Side-chain replacements in a minibinder against bacterial D-xylose 1-dehydrogenase

Target, D-xylose 1-dehydrogenase: MELKGKTVLVTGASRGLGRACAIAFAKSGAQIVGTGRDASALAETAAALEALGAQFQLAEIDVTDEAEVIGLVQSLDRIDVLVNNAGIARVAPLLDCSTDEVREIFNINVLGAFIVMREAARKMADQGAGDIINIASDGALRGLPRMSAYAASKHALLGLSRSARLELRPLGIRVLCVCPGAINTTILGEGVEGAINSESLAQLIVRLTEAHRDLVCSELLVQSADLGMAM

Starting binder, 75 residues: MTFREVAEKLKAMNPEERIAYVKELEKIVEKRIEEGPDPDAYKDANELLFYLEQKLKNPEEGDKAIEEMLEKYSR

Computed backbone of the complex, before any changes:
Amino acid sequence: MELKGKTVLVTGASRGLGRACAIAFAKSGAQIVGTGRDASALAETAAALEALGAQFQLAEIDVTDEAEVIGLVQSLDRIDVLVNNAGIARVAPLLDCSTDEVREIFNINVLGAFIVMREAARKMADQGAGDIINIASDGALRGLPRMSAYAASKHALLGLSRSARLELRPLGIRVLCVCPGAINTTILGEGVEGAINSESLAQLIVRLTEAHRDLVCSELLVQSADLGMAM
Amino acid sequence: MTFREVAEKLKAMNPEERIAYVKELEKIVEKRIEEGPDPDAYKDANELLFYLEQKLKNPEEGDKAIEEMLEKYSR
């Protein structure tokens, strides 16, 4: 689709890939609706979008609060693209992982992602068009030691994406699941060498939405080119 | 610090130092995953350090794992 004048909703927009997606879609002329839990980090995203001259609104939203998500979506005239990116991780060996940690991860990564996807899809169904991009992980496709709850939540999101794709396709809605994966050669540095660059991945996501509507990239495992050579 | 630089430091250490060092790195990576903007950026470091922790429990296996890393990340 042509993105100029379109409305893009990005969850987890306050930093990382969500911020990078908000910026990349804004550079393509889209209006940005961004959510996050951290007001100061959202202000940084706002500053970047202001510098681009973008039209945007940012909201402090808990994606697990159904009433907040419904209220936000109902306030919007349209949603053309959802980047469903809000999520968390915890690190604990299986034998030390608490049920409270598992609940926390699933509440955000599965239930929160479901609520956002459902409400965006309701809006898109009335429009007869839209793109939903669920940000999973290569941990949706394999195990991750010490991150079992995270990997399980991303497997669940992949399952949700597959089912939603079948139901929403007749309504003119594309559902994509992006599974980022990387093997870092850098343990202790910021901006890890050999890892996927968030700006590069955000630019790929923009191009996937710009693809002609007779095409859909349903599921993508995206890895750094260096990782295929290193391991 | 690259994976090669980690392997070089481990090679210069005795078995007890190796285990302590890997556990220190694990704590740093855990914090980056939990507090950082993109947990997927460091998940491979987490996986490598878990692998090393297991191999370093046996000094002979640890030596082999370190040499494998030095060969693999020679770039």

The site is built mostly from target loops. These supply hydrophobic side chains (V91, L144, P145, M147, I187, L188), several arginines (R15, R90, R142, R146) and the backbone from G181 to N184, while target helices add D138, Y150 and S198. The starting binder meets this surface with its N-terminal region, helices 2 and 3, and the loop between them.

All structures and binding outcomes here are computational estimates, and none has been measured. Each design is made from the template, meaning the best design so far. Residues belong to the binder unless marked as the target's.

1. Relative to the template, D40->N, D44->F and K72->E together are predicted to weaken the association. In helix 3, N40 keeps the aspartate's hydrogen bonds to target S137 and Y150, but F44 gives up a salt bridge to target R142 and most of the packing on target A182. In helix 4, E72 loses a marginal contact with target M231. The lost salt bridge may outweigh any relief of repulsion near target D138, although the effects cannot be separated.

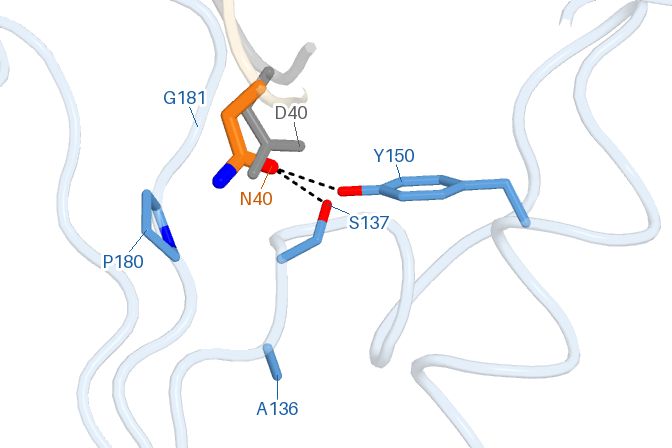
D40->N near target S137 and Y150, with the old side chain gray, the new one orange and target residues blue. Here and below, any dashes link polar atoms that lie close in one sampled model; the text goes by what most predictions agree on, which may be fewer bonds.

2. The T2->I variant is predicted to bind about as well as the template. T2, in the N-terminal loop, only grazes target T185 and T186, whereas I2 lies against target T186, I187 and L188. M1 and V6 lose their contacts with that same stretch, which may cancel the gain. The template keeps T2.

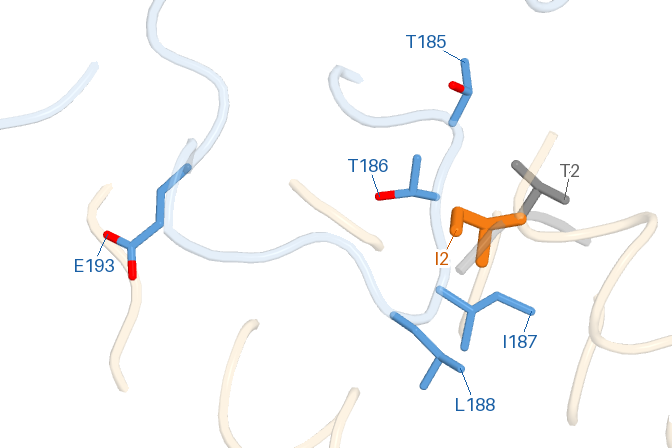
T2->I beside target T185, T186, I187 and L188.

3. Our model estimates that I28->T, R32->Q and E34->Q, all in helix 2, leave binding essentially unchanged. T28 still rests on target L188, and Q32 loses only glancing contacts. Like the glutamate, Q34 lies against target R90 and hydrogen bonds to the backbone of target V91, so these contacts seem not to need a charge. None of the replacements is kept.

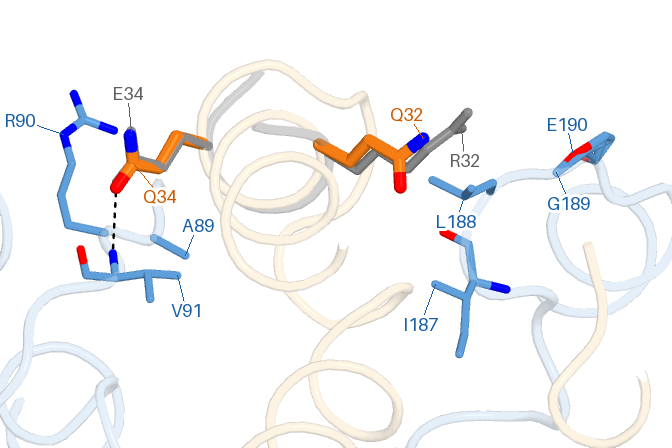
E34->Q and R32->Q with target A89 to V91 and I187 to E190.

4. In terms of predicted binding, A41->D is an improvement over the template. The backbone of A41, in helix 3, hydrogen bonds to target N184, whereas D41 has no persistent partner in this design. Instead, Y42 bonds to target N184 and L25 reaches target I187. The benefit may be indirect, since the aspartate's own contacts do not explain it. This design becomes the template.

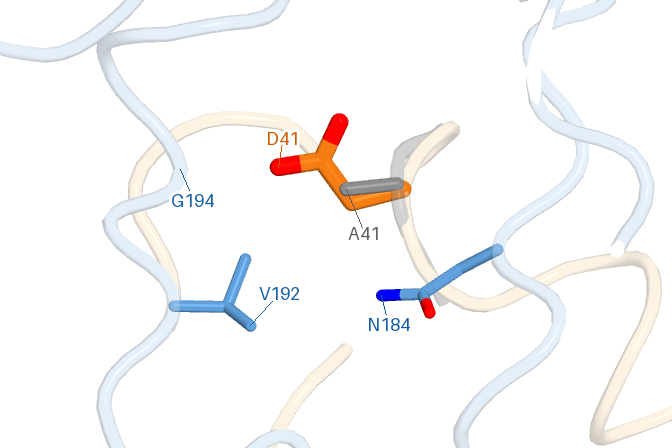
A41->D with target N184, V192 and G194.

5. Binding after L49->A is predicted to be much weaker. L49 extends from helix 3 onto target I187, a contact that alanine does not maintain. F3 and V6 also lose that isoleucine, and the E35 backbone loses its hydrogen bond to target R15. The leucine probably supports a hydrophobic cluster around target I187, and it stays in the template.

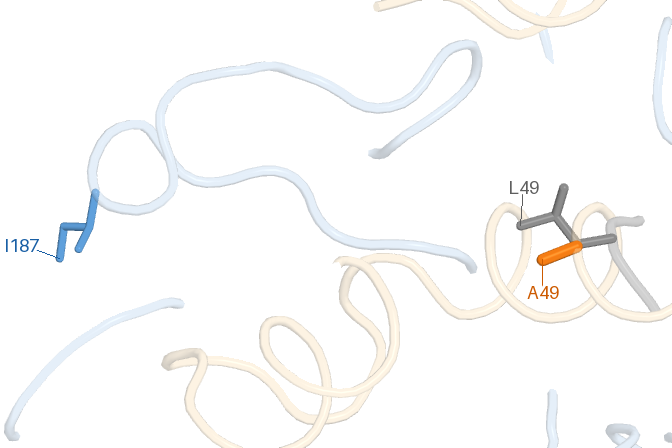
L49->A opposite target I187.

6. In silico, K43->I should raise affinity for the target. K43, in helix 3, forms a salt bridge with target D138, bonds to the backbone of target P180 and lies against target L144, M147 and G181. I43 keeps only the contacts with target L144 and M147. Burying a charge costs its interactions with water, so a nonpolar side chain plausibly suits these neighbors better. K72 also gains a contact, while F3, L25 and R32 lose some packing. I43 is carried forward.

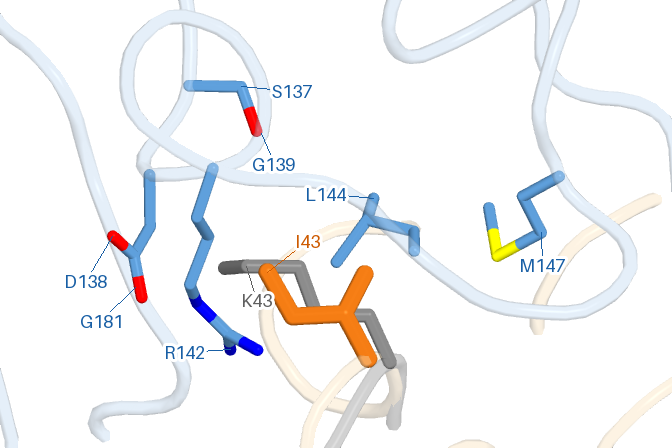
K43->I among target D138, L144, M147 and G181.

7. Relative to the template, V6->L, E26->Q and R32->K together strengthen the computed association. L6, in helix 1, covers target I187 as the valine does. In helix 2, Q26 gives up a salt bridge to target R146, and K32 gives up both a salt bridge to target E190 and a bond to the backbone of target L188. Elsewhere, D41 gains a hydrogen bond to the backbone of target N184, and D38 loses its bond to target S198. Fuller packing by leucine could contribute, but no replacement is tested alone. All three enter the template.

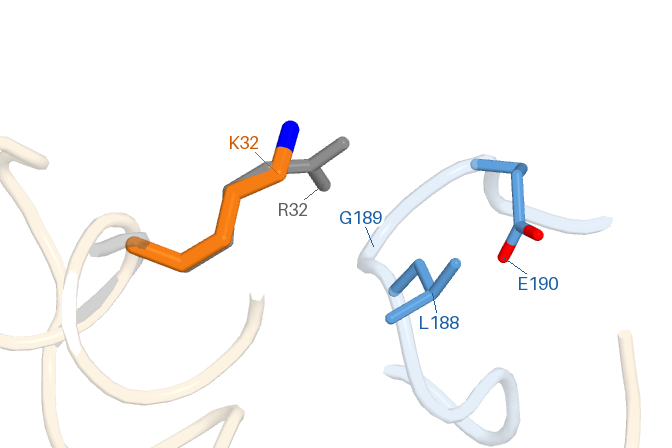
R32->K beside target L188, G189 and E190.

8. The variant with D38->N, L48->F and K72->R is expected to bind worse. N38, in the loop before helix 3, retains the contacts with target G16 and L17 and adds a hydrogen bond to target S198. Position 48 shifts from target M231 to M229, and R72 loses the lysine's hold on target M229 and A230. P39 also leaves target Y150, and D41 loses a bond to the backbone of target I183. The cause cannot be assigned to one replacement, and the template stands.

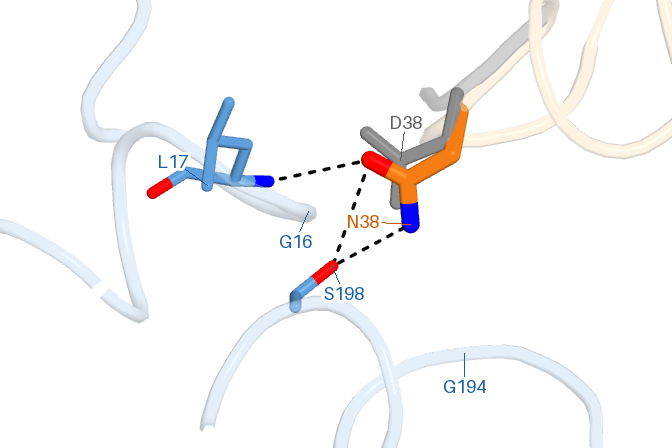
D38->N with target G16, L17 and S198.

9. Our model estimates that M69->L makes no appreciable difference to binding. Neither side chain at this helix 4 position stays in contact with the target, which fits a neutral exchange between similar hydrophobic residues. M69 is retained.

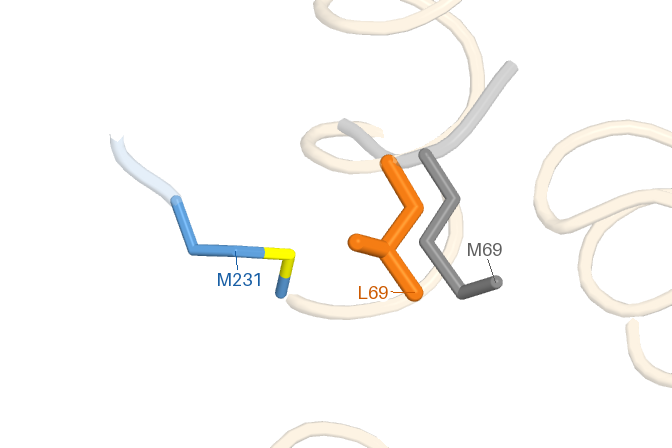
M69->L, shown with target M231.

10. In terms of predicted binding, D38->L is a large step backward. D38 sits against target G16 and hydrogen bonds to the backbone of target L17, a bond that a leucine side chain cannot make. The variant cannot be placed reliably on the target, so its contacts are unknown, and the loss of a polar anchor is only a plausible explanation. The replacement is discarded.

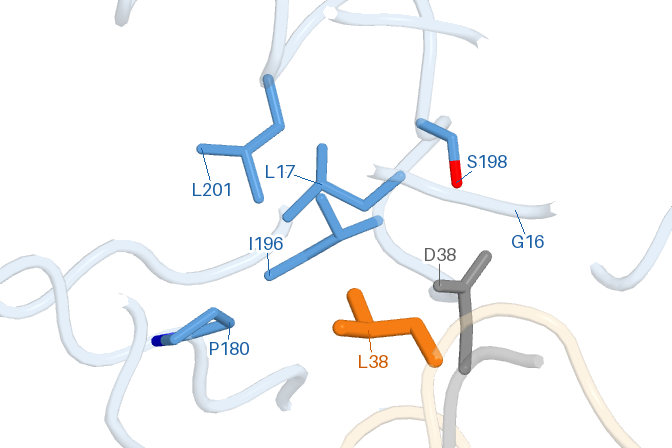
D38->L, shown with target G16, L17, S198 and L201.

11. Binding after E30->H is computed to be about the same. H30 keeps the helix 2 contact with target V91 but loses the salt bridge to target R146. Meanwhile, K32 gains packing and a hydrogen bond at target L188, and D38 settles against target L17. Either the salt bridge contributes little or these gains offset it. The template keeps E30.

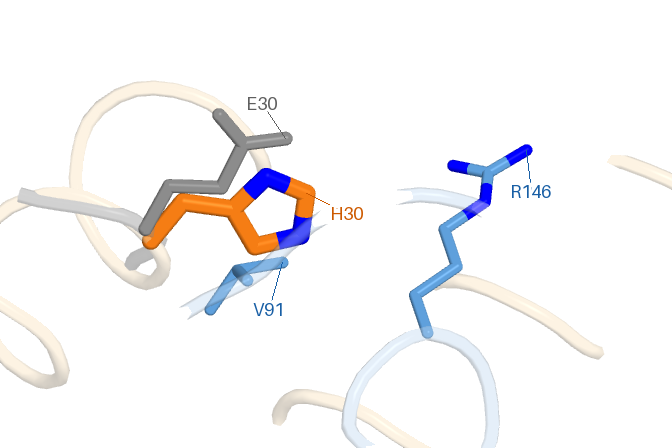
E30->H with target V91 and R146.

12. In silico, D38->E should lower affinity. E38 preserves the aspartate's contacts, adds packing against target L17 and bonds to target S198. However, P39 loses target Y150, and D41 loses its bond to the backbone of target N184. The longer side chain may fit at the cost of displacing the start of helix 3. D38 stays.

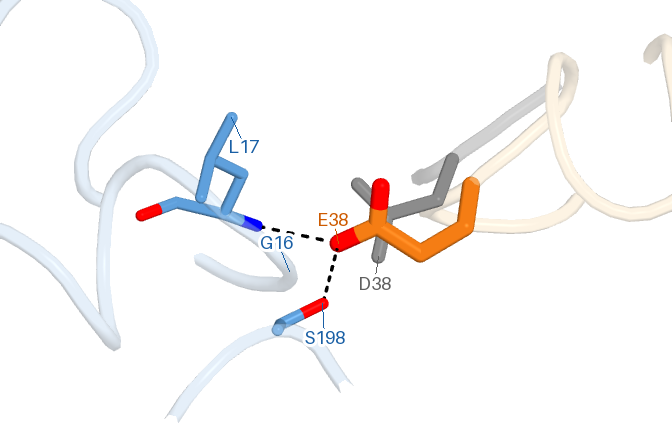
D38->E next to target G16, L17 and S198.

13. Relative to the template, M1->H weakens the predicted association. The M1 backbone hydrogen bonds to target I187 and E190, whereas H1 merely brushes target D226. T2 picks up target T186 and I187, but I28 leaves target L188 and D41 loses its bonds to the target backbone. Histidine has the same backbone groups as methionine, so the effect probably arises from a shift in how the binder sits. M1 is kept.

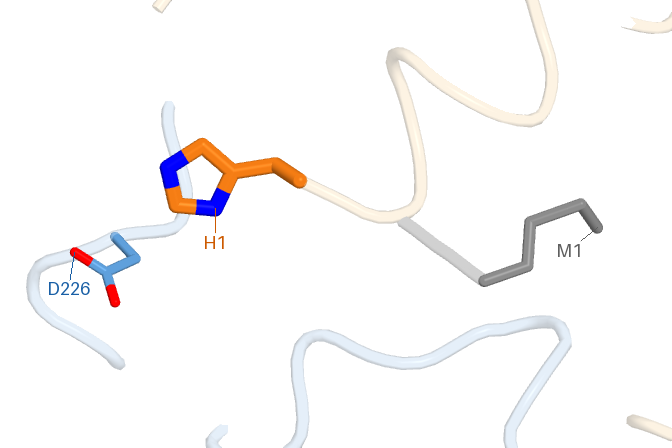
M1->H near target D226, with the old binder laid onto the new pose.

14. The K72->M variant is predicted to bind worse. K72 lies along target M229 and hydrogen bonds to the backbone of target A230, while M72 only rests against target A230. Methionine has a similar reach but no side-chain donor, which suggests that the lysine's amino group matters at the target's C-terminal end. The template is unchanged.

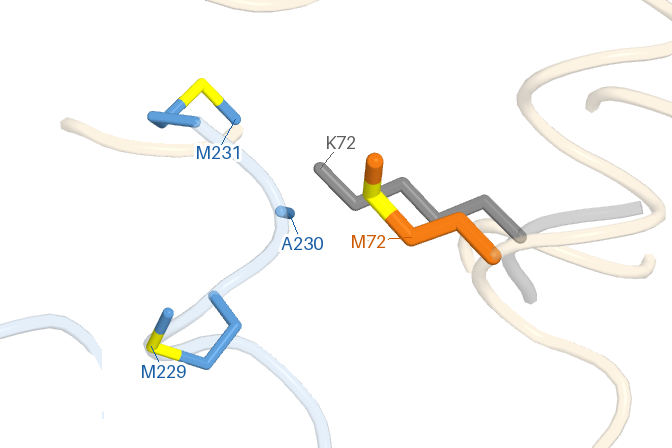
K72->M beside target M229, A230 and M231.

15. Our model estimates that E34->S, D41->A and F50->H together diminish binding. The short S34 loses the glutamate's hydrogen bond and most of its packing at target R90 and V91. A41 loses the aspartate's bonds to the backbone of target I183 and N184. H50, in helix 3, still covers target P145 and R146. A cost at position 41 would agree with design 4, though the other replacements may share responsibility. None is adopted.

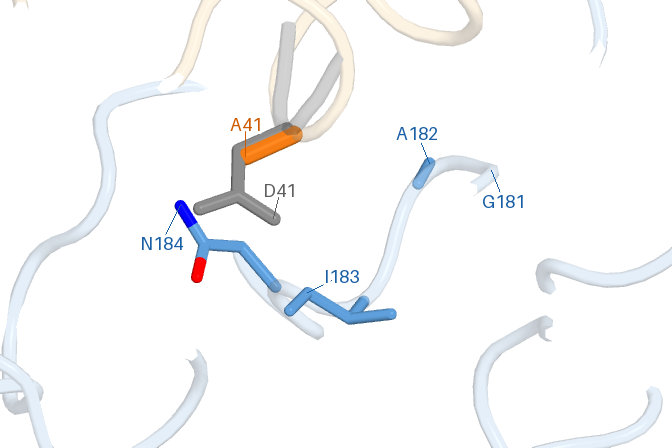
D41->A alongside target G181 to N184.

16. In terms of predicted binding, Y51->E is neither a gain nor a loss. Neither residue at this helix 3 position engages the target consistently, which probably explains why a marked change in size and charge is tolerated. Y51 remains.

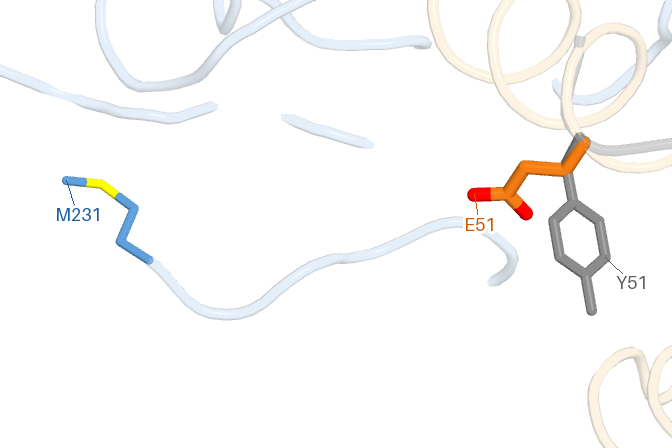
Y51->E, shown with target M231.

17. Binding after E34->K, D40->N and F50->D is predicted to be much weaker. K34 loses the contacts with target V91 and places a positive charge beside target R90. N40 keeps the aspartate's contacts and adds a bond to the backbone of target A136. D50 forms a salt bridge with target R146 but no longer covers target P145, and D41 and N46 lose their bonds to the target backbone. Repulsion and lost aromatic packing are plausible causes, although neither is isolated. The template stands.

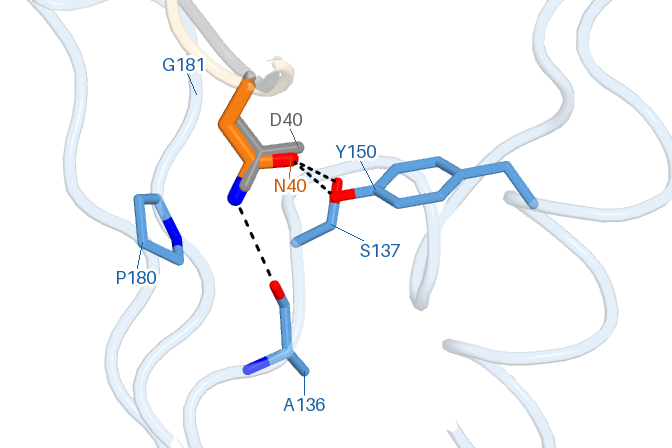
D40->N with target A136, S137, Y150 and P180.

The best binder is design 7, which carries V6->L, E26->Q, R32->K, A41->D and K43->I. It is predicted to bind far better than the starting sequence, and its interface is modelled with confidence.

Final binder: MTFRELAEKLKAMNPEERIAYVKELQKIVEKKIEEGPDPDDYIDANELLFYLEQKLKNPEEGDKAIEEMLEKYSR

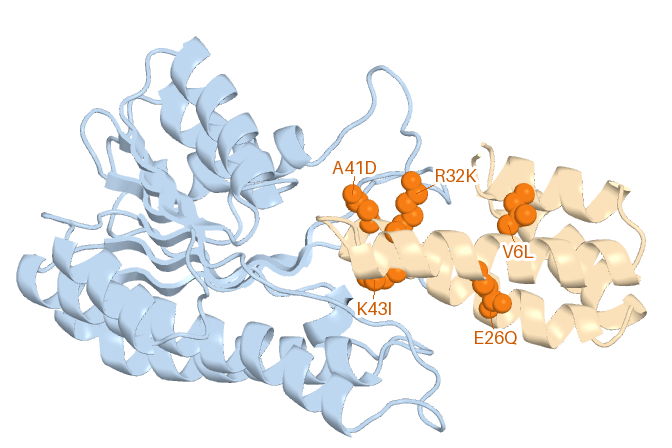
The final complex, with the target pale blue, the binder pale orange and side chains that differ from the start as orange spheres.

The predictions favor hydrophobic cover for target I187 and L188, supplied by F3, L6, L25, I28, Y42 and A45. Leucine is strongly preferred to alanine at position 49, although its direct contact is not evident in the final complex. At position 43, isoleucine against target L144 and M147 is preferred to a salt-bridging lysine.

The favored polar contacts are largely with the target backbone: a short aspartate at 38 for target L17, another at 41 for target I183 and N184, lysine at 72 for target A230, and the main chain of M1 for target I187. Evidence from combined replacements is less direct, but it supports a long hydrogen-bonding side chain at 34, aspartates at 40 and 44, and a ring at 50 over target P145.

Positions 51 and 69 tolerate the replacements tried, and the salt bridges from positions 26, 30 and 32 appear dispensable. The changes to avoid are a longer or hydrophobic residue at 38, truncation at 49, histidine at 1, loss of the lysine at 72 and, more tentatively, a positive charge at 34. A new local contact is not enough to improve predicted binding when neighboring residues lose theirs, unless the replacement suits the interface as a whole.